# Designing a minibinder against a Leeuwenhoekiella PH domain-containing protein

A tryptophan stands out from the hydrophobic helices of the target, a PH domain-containing protein from Leeuwenhoekiella. The site runs from these helices to strands bearing lysines and an arginine.

Target sequence: MKLLYKRWRLFLYLTIGLVWILFSITKNVIIDEPLNTIDYLLACLGIYYLGKFIYQYRFQYLTVTQDHIIKHFPFYSKSIEIQNIDRFYRNKVGDYVIEAGSKKIRINPIIVEKKSLEAFKDFTNQLQIKQEVH

Starting binder, 85 residues: SEAEKAFKKWLNIALDFAKSELKELMYDLLDFIEDILKEKLSEEEVEKIMEKIEKEIEEIYKELEEFNKFLFDLLWNFFVKIVNQ

Structure prediction before any mutation:
Amino acid sequence: MKLLYKRWRLFLYLTIGLVWILFSITKNVIIDEPLNTIDYLLACLGIYYLGKFIYQYRFQYLTVTQDHIIKHFPFYSKSIEIQNIDRFYRNKVGDYVIEAGSKKIRINPIIVEKKSLEAFKDFTNQLQIKQEVH
Amino acid sequence: SEAEKAFKKWLNIALDFAKSELKELMYDLLDFIEDILKEKLSEEEVEKIMEKIEKEIEEIYKELEEFNKFLFDLLWNFFVKIVNQ
């Protein structure tokens, strides 16, 4: 199963990315003003936001396999073995934390779609992990 | 105008989203640094170093947050300029 990003986040990545690129296009092409260093920075941020949109649409937040929990980062993924999980708790900022020995995976509930988050919480409860949820 | 009101509403939502994204990037960076340090150092050494790194990264985050607001202010000023042309 997968933890999914909220769809509103994907929409915002797309629209912010497009707006930053359109800013540069409008200034240079339509208004015929030269681009300065900050304008190039904004175009790069636009590309960054569009890249984040494509990546998050493709790879989603977190994947649960039969043996592993995998958190997806651009160019990197972090995995823990389900059988090694020893703690599941909520930290001071409200994020869920899953610990397996020295490894941990942090889950931000605000950016995750609610149905997939509840399914994940049900999955961890079925593992019968003795954790205090703060 | 109604276009100005709609764009201002979107811009405020986008600004708040960008602040939230910067904060998540900060936490992801701290997690990554901690993982690297745990490969080389004891848990006690990692904890001491992470306390110092967290303070440094929080200061950088505050400066990036202000710069991010500056960029959205530039976008707003440009939008107003175009609409009033």
């Amino acid at each position: 199963m997968k933890l999914l990003y909220k769809r509103w986040r994907l929409f915002l990545y797309l629209t912010i990315g497009l707006v930053w690129i359109l800013f540069s296009i409008t200034k240079n092409v339509i208004i015929d003003e030269p681009l300065n260093t900050i304008d190039y920075l904004l175009a790069c941020l636009g590309i960054y936001y569009l890249g984040k949109f494509i990546y998050q649409y493709r790879f989603q937040y977190l994947t649960v396999t039969q043996d592993h929990i995998i958190k997806h980062f651009p160019f990197y993924s972090k995995s823990i073995e389900i059988q090694n999980i020893d703690r599941f708790y909520r930290n001071k900022v409200g994020d869920y934390v899953i610990e397996a020995g020295s490894k941990k995976i942090r889950i931000n509930p605000i950016i995750v779609e609610k149905k997939s988050l509840e399914a994940f919480k049900d999955f961890t409860n079925q593992l019968q992990i003795k954790q205090e949820v703060h | 105008s109604e276009a100005e009101k709609a764009f201002k509403k979107w811009l405020n939502i986008a600004l708040d989203f960008a602040k939230s994204e910067l904060k998540e990037l900060m936490y992801d960076l701290l997690d990554f640094i901690e993982d690297i340090l745990k490969e080389k150092l004891s848990e006690e050494e990692v904890e001491k170093i992470m306390e110092k790194i967290e303070k440094e990264i929080e200061e950088i985050y505050k400066e990036l947050e202000e710069f991010n607001k500056f960029l959205f202010d530039l976008l707003w000023n440009f939008f107003v300029k175009i609409v009033n042309q």

The binder's first helix lays aromatic residues along the target's helical surface and offers acidic ones to the strands. Its second helix covers the area around target W20. All structures and binding outcomes here are computed by a model rather than measured. Each candidate makes replacements in the baseline, the best binder so far.

1. Binder E24 forms a salt bridge with target R106 and a hydrogen bond with N108. Does E24F improve predicted binding? No, it becomes far worse. F24 rests against target N108, I110 and I111, but binder D28 also loses its bridge to R106, and binder W10 leaves target T15. The added packing apparently cannot repay these losses.

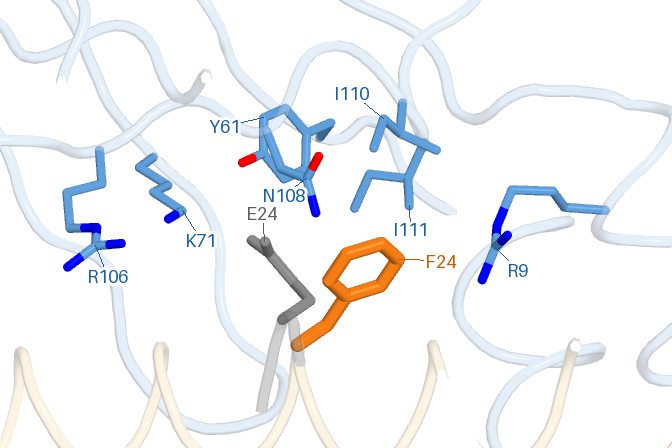
E24F near target R106, N108 and I111, with the old side chain gray, the new one orange and target residues blue. Here and below, any dashes link polar atoms that lie close in one sampled model; only those that persist from model to model count as bonds in the text.

2. Binder A14 touches target I16, E24 pairs with target R106, and L75 covers target V19, W20 and F23. Is it true that A14V/E24S/L75W impairs recognition? Yes, predicted recognition falls sharply. No reliable complex emerges, so lost charge and added bulk cannot be separated as causes.

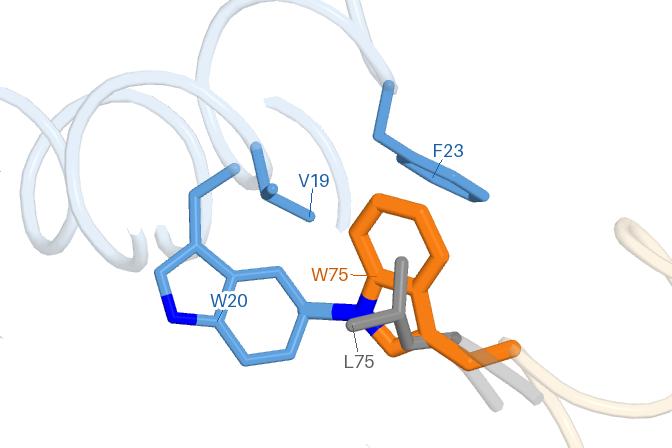
L75W beside target V19, W20 and F23.

3. Binder L74 only grazes target F23 and I38, while E24 holds target R106 and L75 meets target W20. Does E24I/L74F/L75R favor or disfavor binding? Neither, by prediction. I24 touches target I111, F74 reaches target N36, I38, D39 and L42, and R75 bridges to target D39. Gains on the second helix may offset the lost E24 bridge.

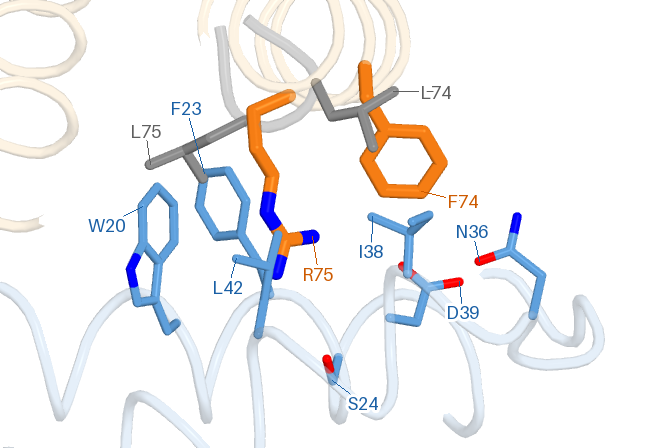
L75R and L74F among target W20, F23, I38 and D39.

4. Binder E21 bridges to target R9 and K52 and hydrogen-bonds to Y13; L75 covers the target's W20 patch, and I82 skims target T26 and I31. Is E21D/L75P/I82L cause for worry? No, modelled binding seems unchanged. D21 bonds to target Y13 and Y48, P75 keeps only target W20, and L82 meets target I31. Proline tends to strain helices and could mask a gain elsewhere.

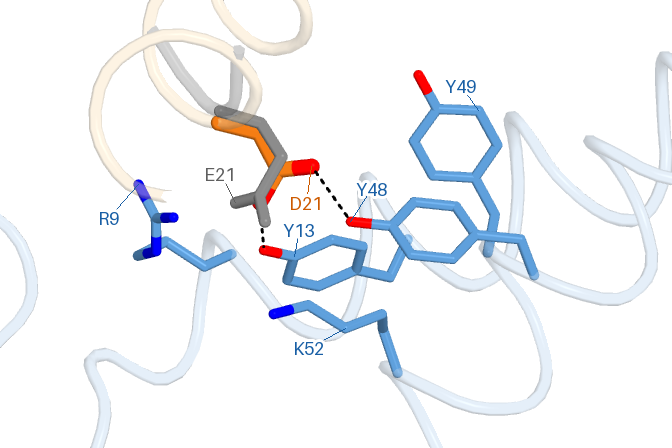
E21D with target R9, Y13, Y48 and K52.

5. Binder E21 pairs with target R9 and K52, D28 contacts target R106 and F73, and L71 lies against target W20 and L42. Does E21K/D28F/L71H strengthen binding? No, it is predicted to be much weaker. The binder has no dependable placement, plausibly because acids facing positive charges are lost and a hydrophobic contact turns polar.

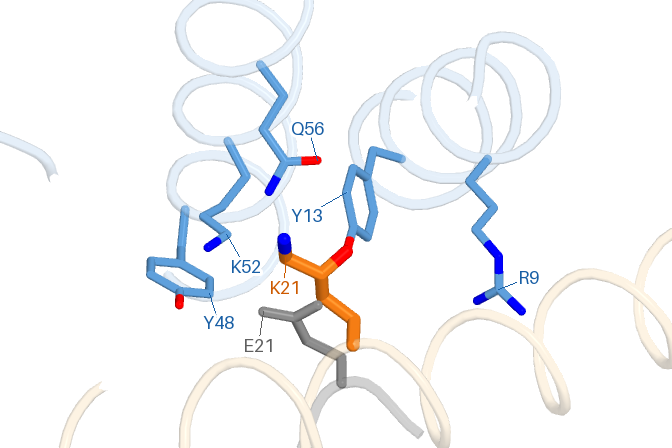
E21K near target R9, Y13 and K52.

6. Binder W10 hydrogen-bonds to target T15 and spans T15, I16 and V19. W10Y would impair recognition: true or false? True, computed recognition declines. Y10 touches only target T15, without the bond, and binder I13 loses target L12. The smaller ring probably cannot cover the same stretch of helix.

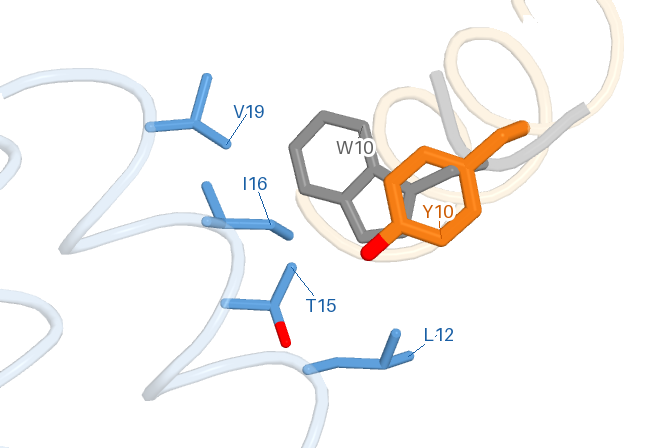
W10Y alongside target L12, T15, I16 and V19.

7. Binder E24 and D31 both bridge to target R106, while K81 has no steady partner. Does E24S/D31A/K81M help or hinder binding? It strongly hinders predicted binding. No trustworthy arrangement is found, though stripping acids from around the target's arginine is a likely cause.

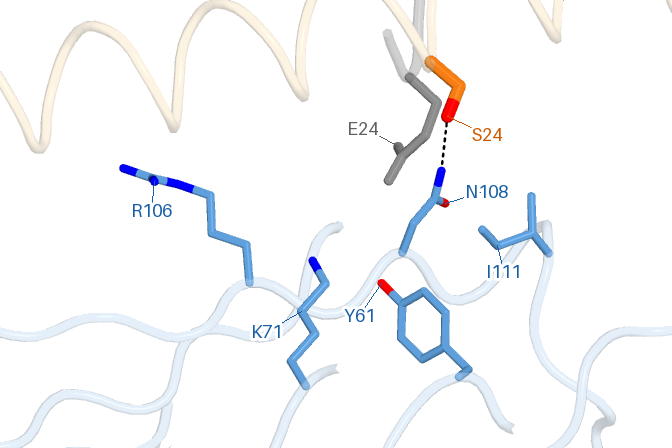
E24S near target R106, N108 and I111.

8. Binder E21 reaches target R9, K52 and Y13. Should one fear that E21D alone will wreck binding? No, it is expected to enhance it, and this candidate becomes the baseline. D21 gives up target R9, keeps K52 and Y13, and adds a hydrogen bond to Y48. The shorter acid seems to fit these tyrosines better.

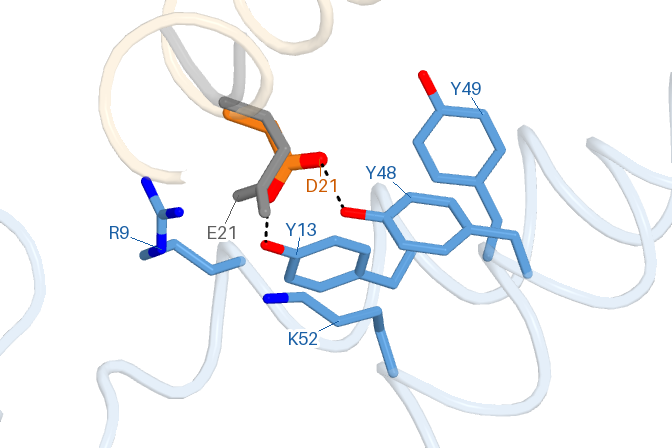
E21D among target R9, Y13, Y48 and K52.

9. Binder W10 spans target T15, I16 and V19, D21 engages target Y13, Y48 and K52, and Y27 leans on target R106. Does W10Y/D21E/Y27F bind better? No, it is predicted to bind far worse, with no credible complex. W10Y is unfavorable alone and D21E undoes a gain, so Y27F need not be responsible.

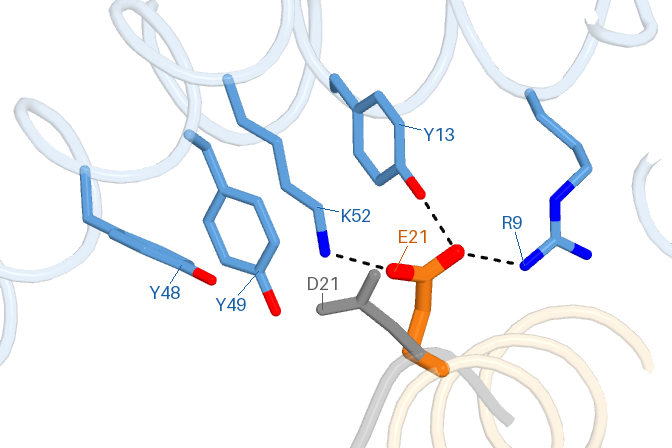
D21E beside target Y13, Y48 and K52.

10. In this baseline, binder D28 bridges to target K71 and R106 and touches F73. Is it true that D28W impairs recognition? Yes, the predicted loss is large, and the binder cannot be placed reliably. A bulky neutral ring probably suits these positive neighbors poorly.

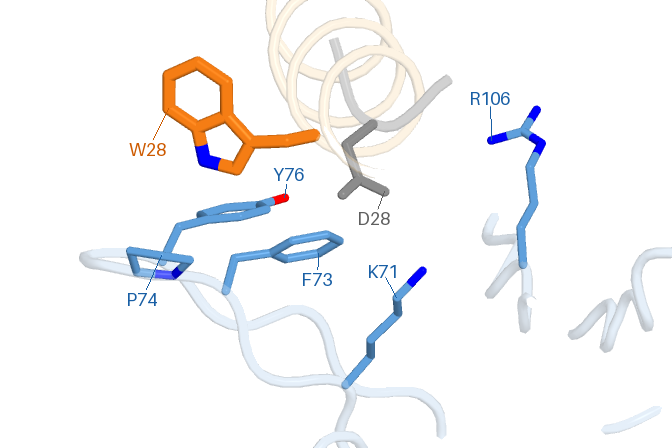
D28W near target K71, F73, Y76 and R106.

11. Binder D35 pairs with target K78, F72 touches target W20, and F78 contacts target F23, T26, K27 and I31. Does D35P/F72V/F78Y favor or disfavor binding? It heavily disfavors computed binding, leaving the pose uncertain. Proline removes a charge and may distort the first helix, but any of the replacements could contribute.

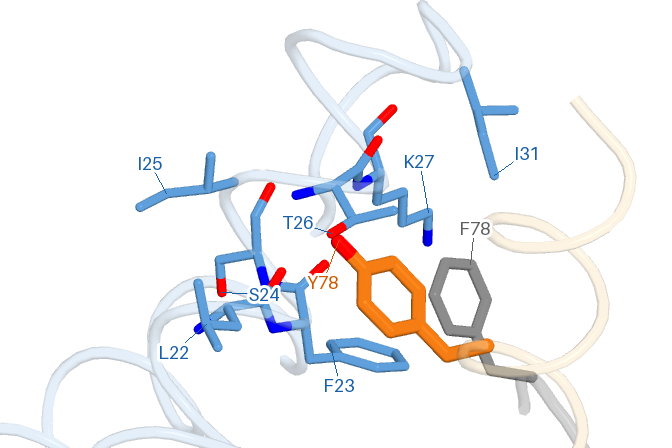
F78Y, laid onto the earlier design's pose, with target F23, T26, K27 and I31.

12. Binder F17 nestles among target W8, R9, L12, Y13 and I16; F67 touches target L41, and L75 covers the target's W20 patch. Is F17E/F67S/L75F a risk to binding? Yes, binding is predicted to worsen greatly. E17 bridges to target R9 but loses Y13 and I16, S67 has no steady contact, and F75 misses target F23. Lost hydrophobic coverage probably outweighs the new salt bridge.

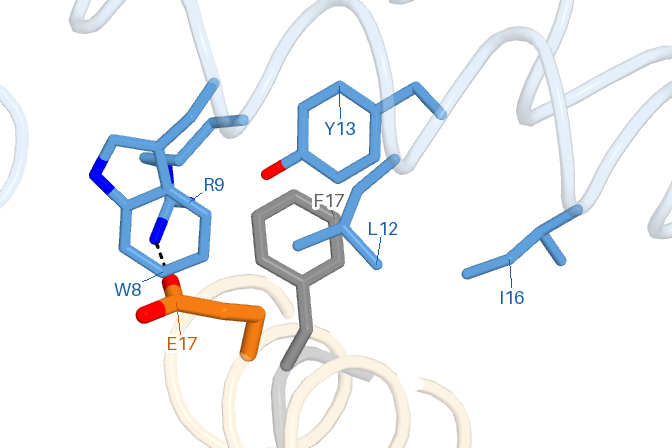
F17E among target W8, R9, L12, Y13 and I16.

13. Binder L71 sits against target W20 and L42. Does L71V make binding stronger? No, predicted binding drops. V71 keeps both partners, so the contacts do not explain the result. Valine's shorter reach or lower helix preference might.

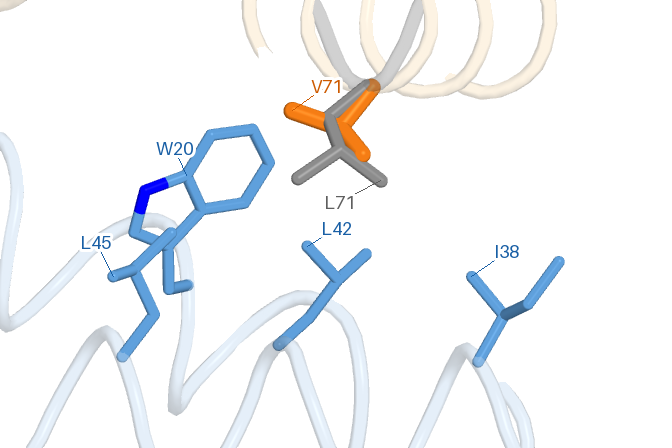
L71V near target W20, I38, L42 and L45.

14. Binder L75 lies over target V19, W20 and F23. L75F alone would impair recognition: true or false? False, modelled recognition holds about steady. F75 meets the same residues, suggesting room for a ring but little benefit from it.

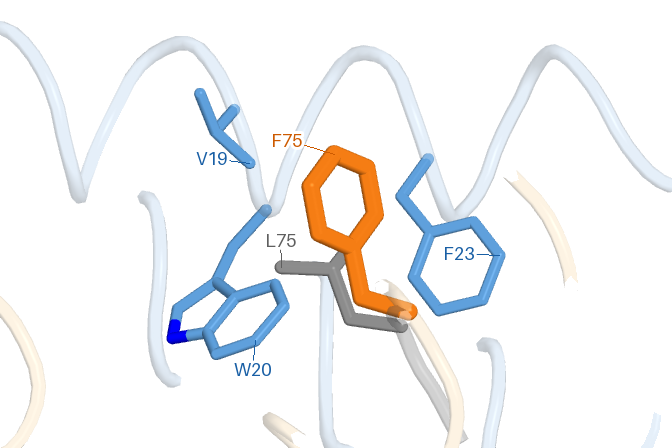
L75F with target V19, W20 and F23.

15. Binder E24 engages target R106 and N108, though close to the like charge of target D95. Binder L75 and F78 share target F23. Does E24K/L75V/F78Y help or hinder? It greatly hinders predicted binding. K24 retains only packing with target N108, V75 loses target V19, and Y78 loses target T26 and I31. Repulsion from target R106 and thinner packing are both plausible causes.

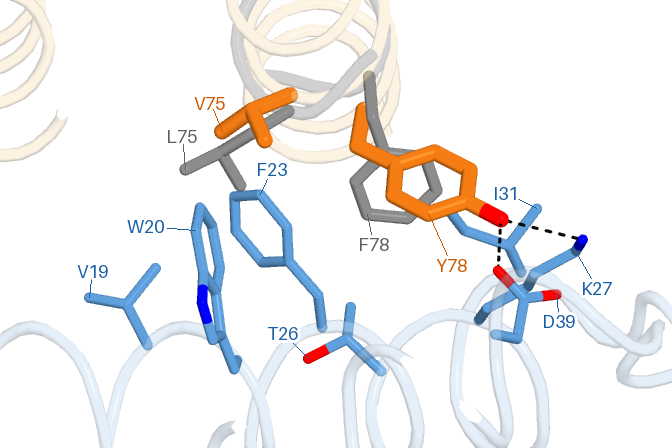
F78Y and L75V beside target V19, W20, F23, K27 and I31.

16. Binder E56 has no steady contact, L74 just brushes target I38, and L75 covers target V19, W20 and F23. Should E56K/L74Y/L75T raise concern? No, predicted binding improves, and all three replacements join the baseline. Y74 settles against target F23, I38, D39 and L42 and hydrogen-bonds to K27, N36 and D39. T75 hydrogen-bonds to target W20, while K56 remains unpartnered. Tyrosine's ring and hydroxyl seem well matched to this partly polar patch, although no candidate isolates its effect.

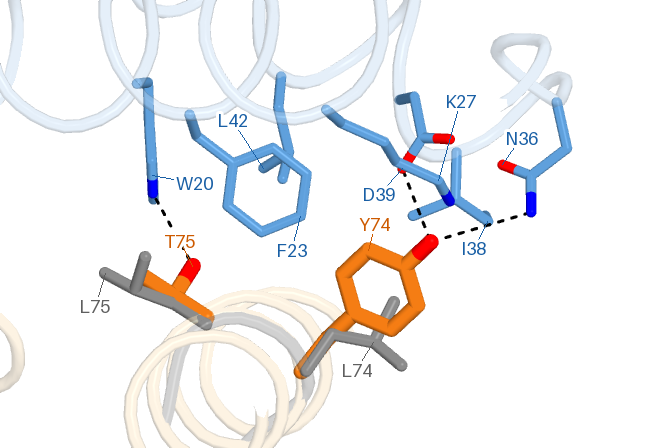
L74Y and L75T among target W20, F23, K27, N36 and D39.

17. Binder K23 makes no lasting contact with the target. Does K23R improve binding? No, computed binding stays about the same, and the baseline stands. R23 also finds no partner, which probably explains the indifference.

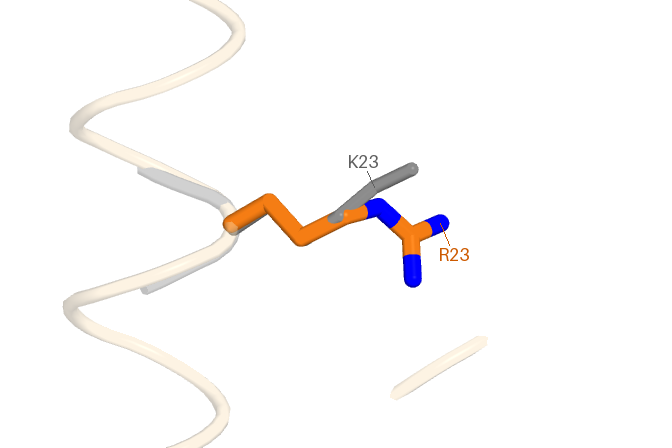
K23R, with no target residue close enough to draw.

18. Binder K81 now forms a salt bridge with target E33. Is it true that K81R impairs recognition? No, predicted recognition stays roughly level, and the replacement is not kept. R81 forms the same bridge, so either positive side chain appears adequate.

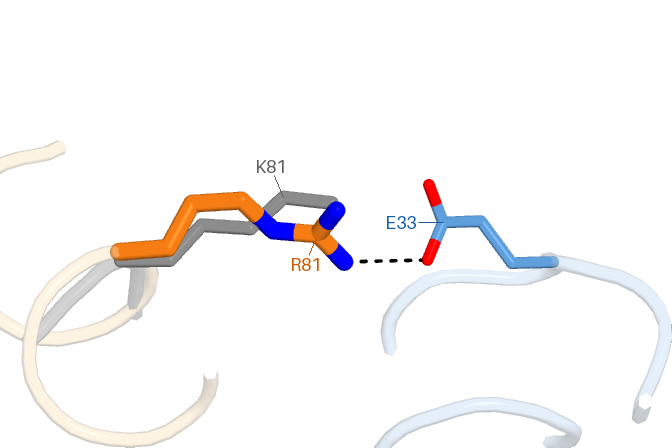
K81R beside target E33.

The best design is candidate 16, which carries E21D/E56K/L74Y/L75T. It is predicted to bind far better than the starting binder, and its interface is modelled with confidence.

Final sequence: SEAEKAFKKWLNIALDFAKSDLKELMYDLLDFIEDILKEKLSEEEVEKIMEKIEKKIEEIYKELEEFNKFLFDYTWNFFVKIVNQ

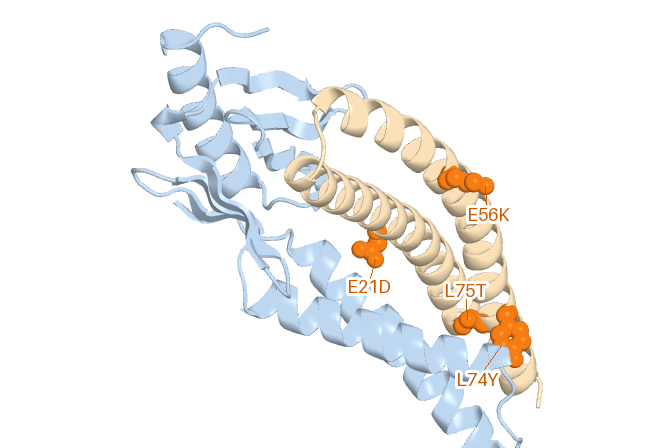
The final complex, with the target pale blue, the binder pale orange and side chains that differ from the start as orange spheres.

On the binder's first helix, the predictions favor large aromatics followed by acids. Binder W10 and F17 cover the target helix around I16, with tryptophan preferred to tyrosine at 10. Position 21 does better with aspartate than glutamate against target Y13, Y48 and K52. Binder E24, D28 and D31 surround target R106, while E34 and D35 meet target K104 and K78. Single replacements support the acids at 24 and 28, although one combination tolerates isoleucine at 24.

On the second helix, the predictions favor leucine over valine at 71, and tyrosine at 74 together with threonine at 75, combining packing with hydrogen bonds near target W20 and D39. Binder F67, F72 and F78 supply hydrophobic cover, though they are changed only in combinations. Position 75 accepts varied side chains, and 23 and 81 take lysine or arginine. The clearest thing to avoid is an aromatic ring in place of the acid at 24 or 28. Combinations that reverse the first helix's negative charges or turn hydrophobic contacts such as F17 and F67 polar are also predicted to bind much worse.